# Reshaping a helical minibinder for a DUF309 protein

The surface covered by this minibinder was a stretch of helix dotted with tyrosines, leucines and acidic side chains, bordered by loops that included the end of the chain. It belonged to the target, a DUF309 domain-containing protein from Bacteriovoracales, and the 65-residue binder laid two helices across it.

Target sequence: MEESGEPQTARLSSSEAFKDSEDYLYAIDLVNQGYFWEAHAYLESLWNEHNRTDDFAILFKAIIKIAAGLLKLEMKQESAFKTHFDRCLELLNELNYEVFCGIEIEDLKVLVSHMLGESFESTPEFFIKLRL

Starting binder: SKKEEKRKARKAFRKELRKARKEYQKELKEGAGGKSPREIELDYKKEVRKIFKDYYEAEKKIKAQ

A model of the two together, with the target as the first chain:
């Protein structure tokens, strides 16, 4: 039997407060460690806490697309992977920041774009760097 | 009980992640005995991976009891 309830998360108060958000930091750790299902659940909770409308929600949705896309790539569903990563890039393009919630936005766009241009025989390592 | 054991394990796990992050931040600012910034980053990634592995193994054992 598993703990099956949705994660309970608290909204972020500001971009610079990201270091104080255990839930945000954990969600990023989950993506970076390949736990895409759990990452998706945490990020959806955060996205909902921001009413799906602010720049935090845009970022969380973009990262949700990363997690979903990488899961599809593990399942060898390259078309679905590219669809998710295309949507991720669209969302990141809406964020007009150098750094937001510890993420260098242009660097993440470059990483996402690079993966869109490649063919993979196995799921590559994907790492979202936070300026801790 | 199993529920209490899982709760304690999860709490310790999240604490270990915090400790790893704080140590990483400290090493980047102060240096870490001849390690380059890239080596510090790679050691941090490895530590986080180990913390995750240990937690999911522990949770699996508790669930199987």
């Amino acid at each position: 039997m598993e703990e099956s309830g949705e994660p309970q998360t608290a909204r972020l108060s500001s971009s610079e407060a990201f270091k104080d958000s255990e839930d945000y930091l954990y969600a990023i750790d989950l993506v970076n460690q390949g736990y895409f299902w759990e990452a998706h659940a945490y990020l959806e909770s955060l996205w909902n806490e921001h009413n799906r409308t602010d720049d935090f929600a845009i970022l969380f949705k973009a990262i949700i697309k990363i997690a979903a896309g990488l899961l599809k790539l593990e399942m060898k569903q390259e078309s679905a992977f590219k669809t998710h990563f295309d949507r991720c890039l669209e969302l990141l393009n809406e964020l007009n920041y150098e750094v937001f919630c510890g993420i260098e936005i242009e660097d993440l766009k470059v990483l996402v774009s690079h993966m869109l241009g490649e063919s993979f025989e196995s799921t590559p390592e994907f790492f979202i760097k936070l300026r801790l | 009980s199993k529920k209490e054991e899982k709760r304690k394990a999860r709490k310790a796990f999240r604490k270990e992640l915090r400790k790893a992050r704080k140590e990483y931040q400290k090493e980047l600012k102060e240096g870490a005995g001849g390690k380059s910034p890239r080596e510090i980053e790679l050691d941090y990634k490895k530590e986080v991976r180990k913390i995750f592995k240990d937690y999911y193994e522990a949770e699996k054992k508790i669930k199987a009891q």

All structures and outcomes here were computed, not measured. Each variant was built on, and compared with, the best design so far, called the parent. Replacements always refer to the binder.

## 1. Lys45Arg and Arg49Ala

Carrying Lys45Arg and Arg49Ala, the binder was predicted to bind much more readily. In the second helix, Arg45 lay against the target's Phe127, as lysine had. Ala49 still grazed the target's Gln33 but no longer reached its Glu125. Arginine's flat tip may suit an aromatic ring, though such similar contacts hardly explained the gain. This variant became the parent.

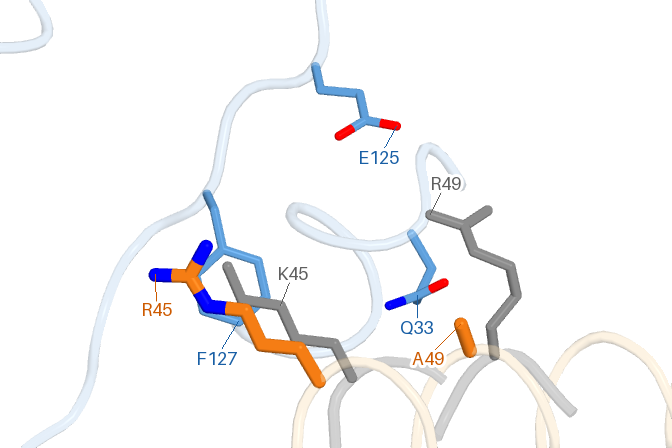
Lys45Arg and Arg49Ala near the target's Gln33, Glu125 and Phe127, with old side chains gray, new ones orange and target residues blue. These views use one predicted model apiece and draw its polar contacts as dashes; a bond that most other predictions lack is treated as absent in the text.

## 2. Arg14His and Phe52Asn

In silico, affinity fell sharply with Arg14His and Phe52Asn, and no reliable pose emerged. Arg14, in the first helix, had only brushed the target, whereas Phe52 had nestled among its Tyr26, Asp29, Leu30, Gln33 and Tyr35. Small, polar asparagine probably could not fill that space.

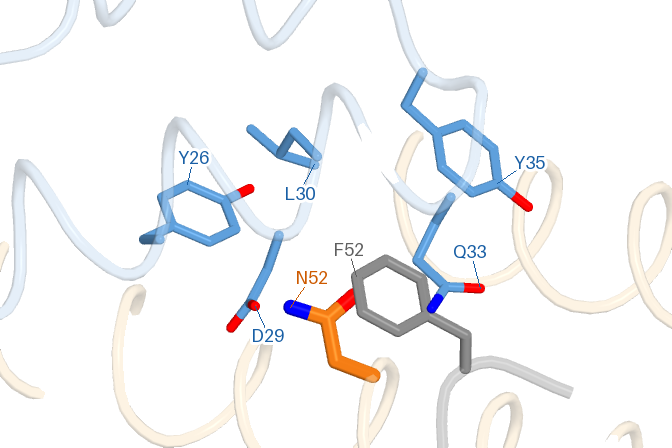
Phe52Asn with the target's Tyr26, Asp29, Leu30, Gln33 and Tyr35.

## 3. Arg21Leu and Glu41Ile

Together, Arg21Leu and Glu41Ile greatly lowered predicted affinity, leaving the binder's placement uncertain. Arg21 had formed a salt bridge with the target's Asp29 while resting on its Leu25 and Leu132, and Glu41 had paired with the target's Lys129. Neither hydrophobic substitute could supply those charges.

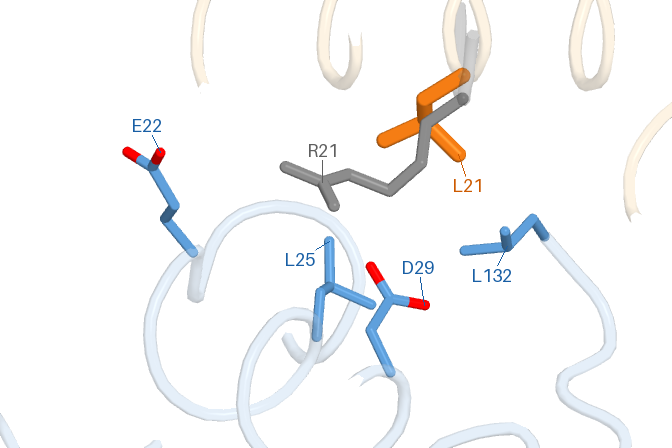
Arg21Leu, laid onto the parent's pose, with the target's Glu22, Leu25, Asp29 and Leu132.

## 4. Phe13Val, Ala49Phe and Phe52Lys

Once Phe13Val, Ala49Phe and Phe52Lys were in the sequence, expected affinity was far lower, with no dependable pose. The binder gave up the ring that had leaned on the target's Tyr26 from position 13, and put a charge into the largely nonpolar site at 52. A new ring at peripheral position 49 evidently did not compensate.

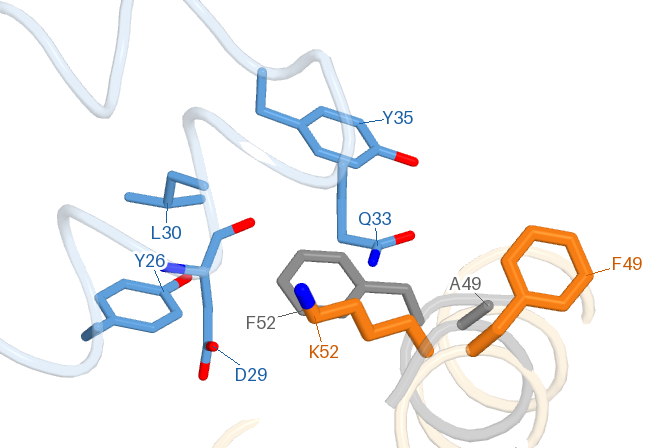
Phe52Lys and Ala49Phe, laid onto the parent's pose, with the target's Tyr26, Asp29, Leu30, Gln33 and Tyr35.

## 5. Arg14Lys and Tyr56Lys

With Arg14Lys and Tyr56Lys, modelled binding came out stronger than the parent's. Lys14 settled against the target's Tyr26, where arginine had only skimmed its Glu22 and Tyr42. Lys56 preserved the contact with the target's Tyr35. Lysine's long carbon chain can lie along a ring, and its charge may have suited this acidic surface. Both replacements were carried forward.

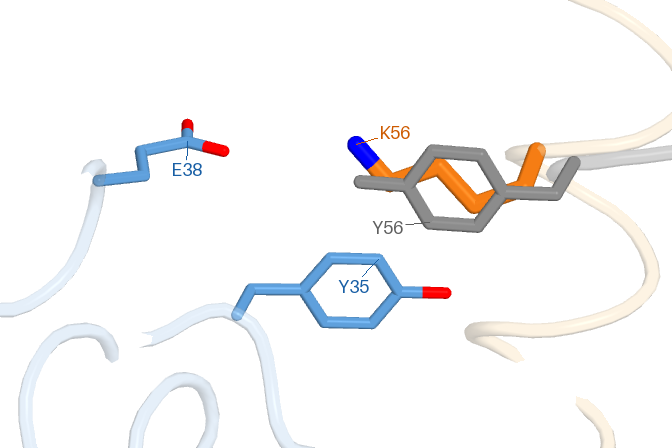
Tyr56Lys beside the target's Tyr35 and Glu38.

## 6. Arg7Pro, Phe13Trp and Tyr44Arg

In the variant with Arg7Pro, Phe13Trp and Tyr44Arg, predicted recognition was much poorer, and the pose was unresolved. Arg7 had made no lasting contact, but proline could have disturbed the first helix. Tryptophan may have crowded the target's Tyr26, while arginine replaced a ring that had covered its Leu132.

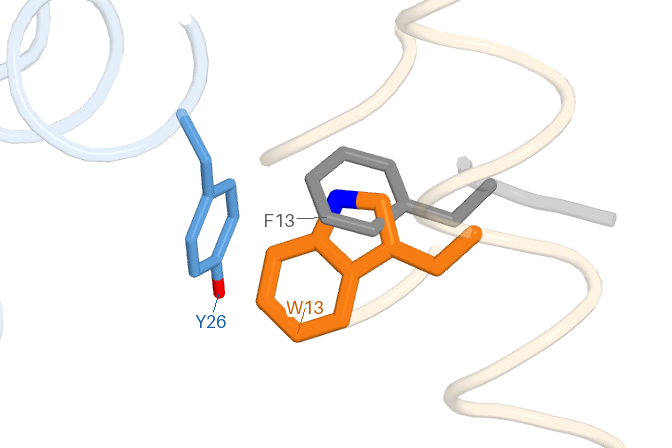
Phe13Trp next to the target's Tyr26.

## 7. Arg10His and Tyr44Ala

Given Arg10His and Tyr44Ala, the binder was expected to bind far less readily. His10 lost arginine's salt bridge to the target's Glu2 and hydrogen bond to its Tyr42. Ala44 no longer reached the target's Leu132, and losing that hydrophobic cover was a plausible cost.

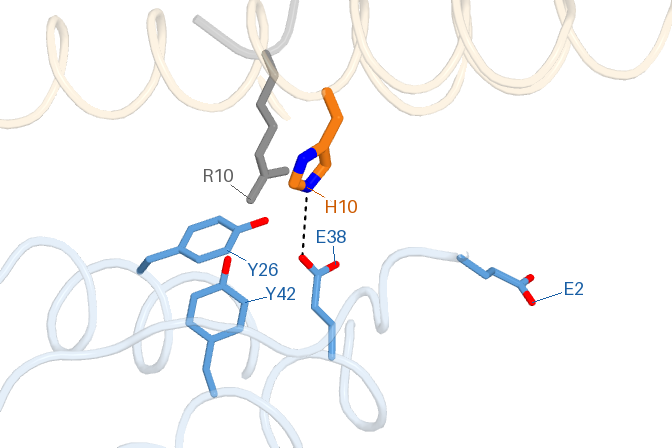
Arg10His with the target's Glu2, Tyr26, Glu38 and Tyr42.

## 8. Lys14Leu, Phe52Ile and Lys56Met

Computed affinity for the Lys14Leu, Phe52Ile and Lys56Met variant dropped far below the parent's, and no convincing complex formed. Two positive charges disappeared from beside the target's Tyr26 and Tyr35. Isoleucine kept position 52 hydrophobic, but its branched shape may have been a poor stand-in for a flat ring.

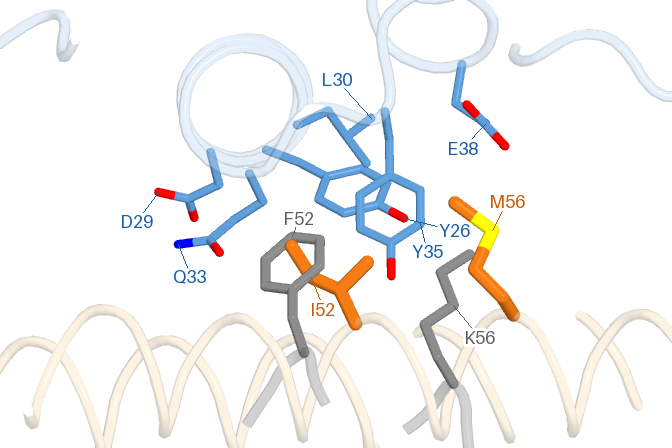
Phe52Ile and Lys56Met with the target's Tyr26, Asp29, Leu30, Gln33, Tyr35 and Glu38.

## 9. Phe13Leu and Arg45Thr

Phe13Leu and Arg45Thr lowered predicted affinity. Leu13 still met the target's Tyr26 and Thr45 its Phe127, but smaller side chains perhaps covered those rings less well. Elsewhere, the hydrogen bond to the target's Tyr42 passed from Arg10 to Lys14, and Gln25 lost its packing against the target's Leu132.

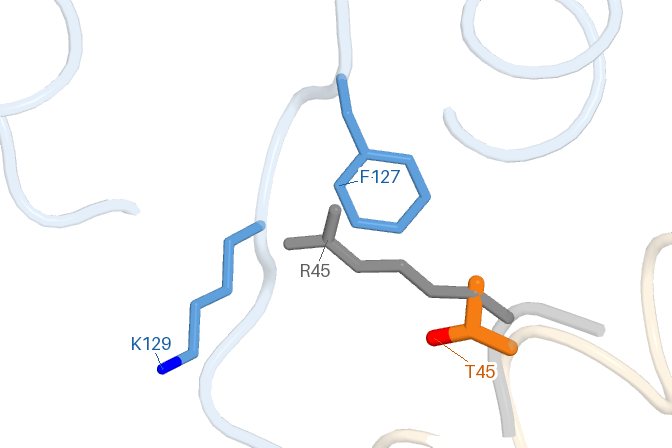
Arg45Thr near the target's Phe127 and Lys129.

## 10. Arg18Glu, Glu41Tyr and Arg45Lys

After Arg18Glu, Glu41Tyr and Arg45Lys went in, expected affinity was much lower. Reversing the charge at 18 ended the salt bridge with the target's Glu22. Tyr41 lay against the target's Phe127 and Lys129 but surrendered the ion pair with the latter, while Lys45 stayed on Phe127. The extra packing apparently did not repay the lost charge pairs.

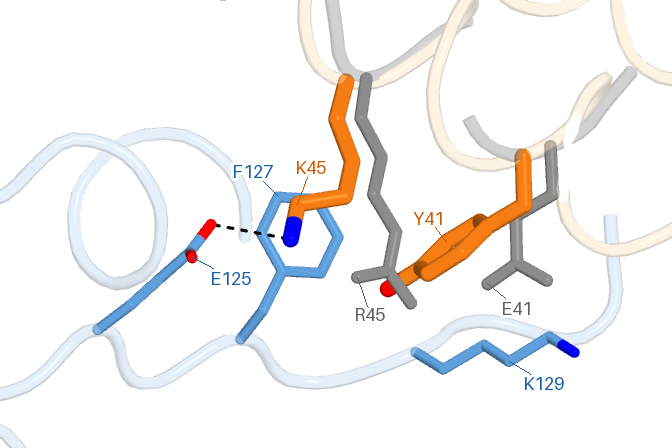
Arg45Lys and Glu41Tyr with the target's Glu125, Phe127 and Lys129.

## 11. Arg10Pro and Arg21Glu

With Arg10Pro and Arg21Glu, modelled binding came out far weaker. Pro10 made no stable contact and may have strained its helix. Glu21 could not pair with the target's Asp29 and touched its Leu132 instead. The binder shifted, probably in part through charge repulsion: Arg18 took over Asp29, and Tyr24 and Tyr44 slipped off Leu132.

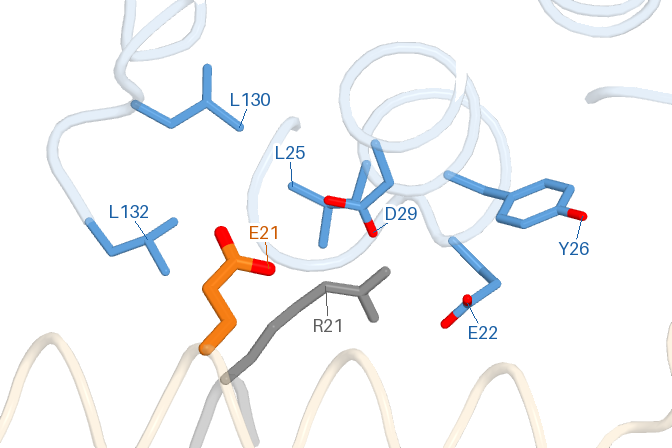
Arg21Glu with the target's Glu22, Leu25, Tyr26, Asp29, Leu130 and Leu132.

## 12. Arg10Glu, Phe13His and Glu16Arg

In the Arg10Glu, Phe13His and Glu16Arg variant, predicted recognition was better. His13 kept a ring against the target's Tyr26 and added a hydrogen bond to it, while Lys14 gained one to the target's Tyr42. These may have outweighed Glu10, which dropped arginine's contacts and sat near the like charge of the target's Glu38. Arg16 made no persistent contact. This became the new parent.

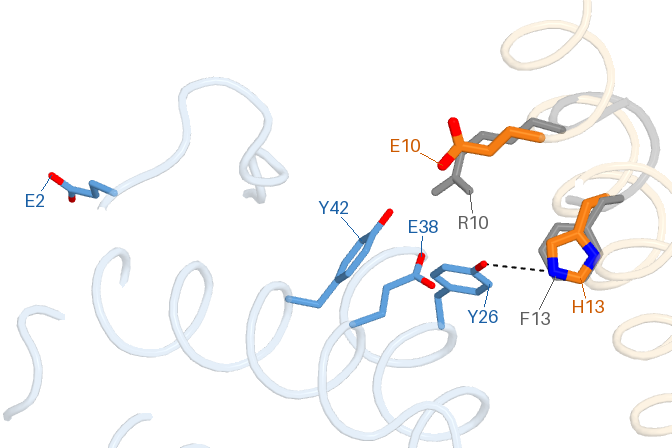
Arg10Glu and Phe13His with the target's Glu2, Tyr26, Glu38 and Tyr42.

## 13. Lys14Tyr and Leu17Asp

Bearing Lys14Tyr and Leu17Asp, the binder was predicted to bind much less readily and found no trustworthy pose. Both original residues had rested on the target's Tyr26. Tyrosine may have been too bulky there, and aspartate swapped a greasy contact for a negative charge facing an acidic helix.

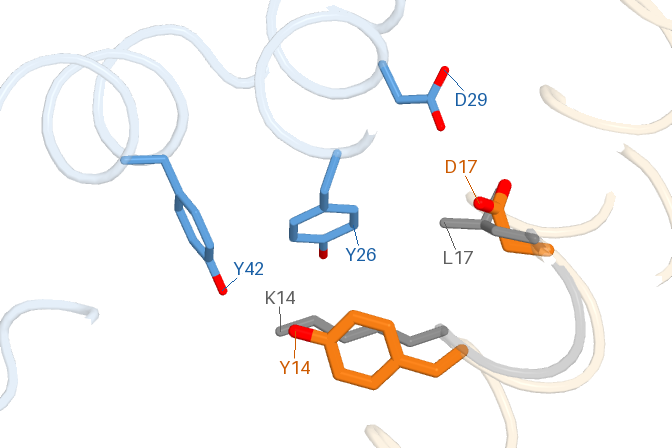
Lys14Tyr and Leu17Asp, laid onto the parent's pose, with the target's Tyr26, Asp29 and Tyr42.

## 14. Tyr24Arg, Val48Gln and Tyr55Gly

In silico, Tyr24Arg, Val48Gln and Tyr55Gly brought a steep decline in affinity. Arg24 traded packing on the target's Leu132 for a hydrogen bond to its Leu130 backbone, and Gln48 hydrogen-bonded to its Asp29 and Gln33. Gly55 lost a faint contact and may have loosened the helix. The new bonds apparently could not offset the losses, which included Glu41's salt bridge and His13's hydrogen bond.

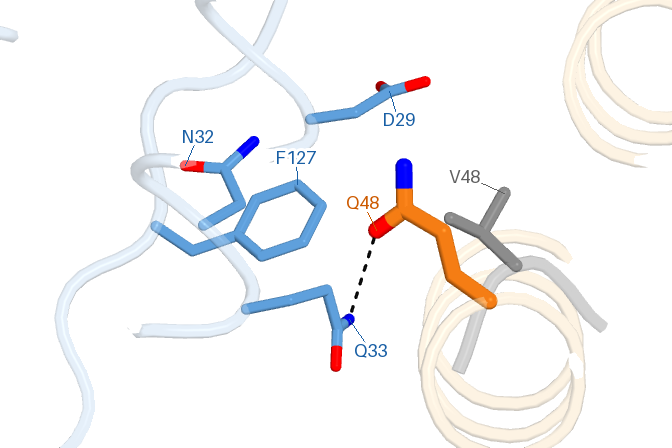
Val48Gln with the target's Asp29, Asn32, Gln33 and Phe127.

## 15. Lys14Leu and Leu17Phe

Lys14Leu and Leu17Phe cut predicted affinity sharply. Both new side chains still touched the target's Tyr26, but leucine could not hydrogen-bond to its Tyr42. The larger Phe17 also reached the target's Asp29, and Tyr44 left the target's Leu132 to bond with that aspartate, suggesting that added bulk had disturbed the fit.

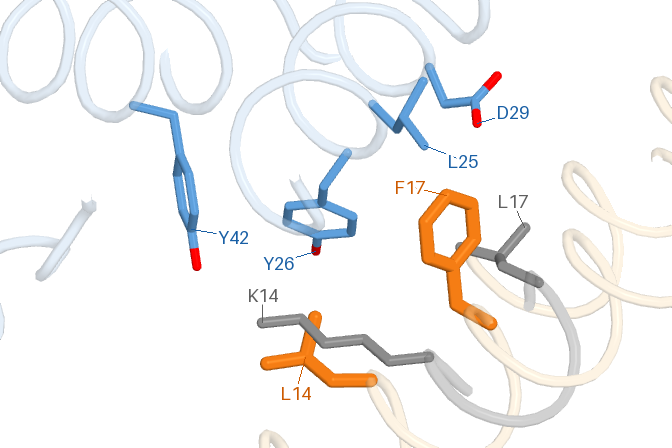
Lys14Leu and Leu17Phe with the target's Leu25, Tyr26, Asp29 and Tyr42.

## 16. Glu10Tyr and Phe52Tyr

Once Glu10Tyr and Phe52Tyr were present, expected affinity was far lower. Tyr10 touched the target's Met1 and Tyr26 and bonded to its Tyr42, but His13 and Lys14 lost their hydrogen bonds. Tyr52 gained a hydrogen bond to the target's Asp29 while losing contact with its Leu30, hinting that the hydroxyl had displaced the ring.

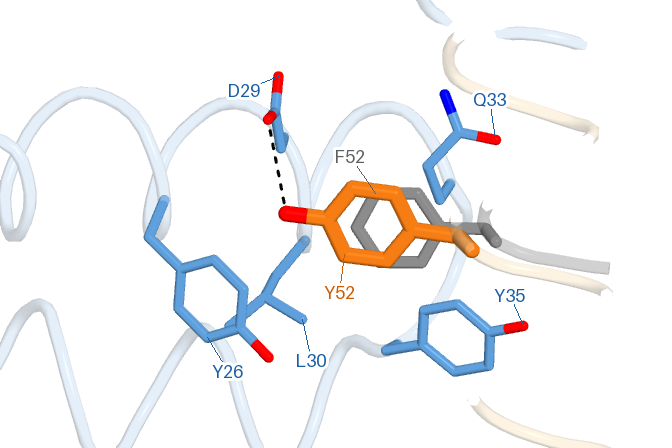
Phe52Tyr with the target's Tyr26, Asp29, Leu30, Gln33 and Tyr35.

## What this target wants

The best design was variant 12, predicted to bind far better than the start. It combined Arg10Glu, Phe13His, Arg14Lys, Glu16Arg, Lys45Arg, Arg49Ala and Tyr56Lys.

Final binder: SKKEEKRKAEKAHKKRLRKARKEYQKELKEGAGGKSPREIELDYRKEVAKIFKDYKEAEKKIKAQ

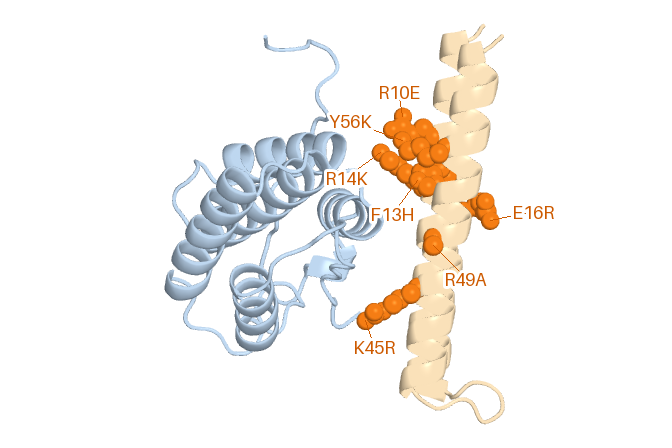
The final complex, with the target pale blue, the binder pale orange and side chains that differ from the start as orange spheres.

Replacements always came in groups, so individual preferences remained inferences. The predictions favored phenylalanine at binder position 52, reaching the target's Leu30 between its Tyr26 and Tyr35. Around Tyr26, they favored a small hydrogen-bonding ring at 13, lysine at 14 and leucine at 17. Tyrosines at 24 and 44 covered the target's Leu132, Val48 met its Gln33, and Arg45 lay on its Phe127, with alanine sufficient at 49.

The predictions also favored complementary charges. In the final model, Arg21 bridged the target's Glu22 and Asp29, with Arg18 beside Glu22. Lys56 paired with the target's Glu38, and Glu41 with its Lys129.

On this evidence, a designer would avoid removing or reversing those charges, putting proline or glycine into the helices, adding bulk around the target's Tyr26, or trading snug hydrophobic packing for extra hydrogen bonds.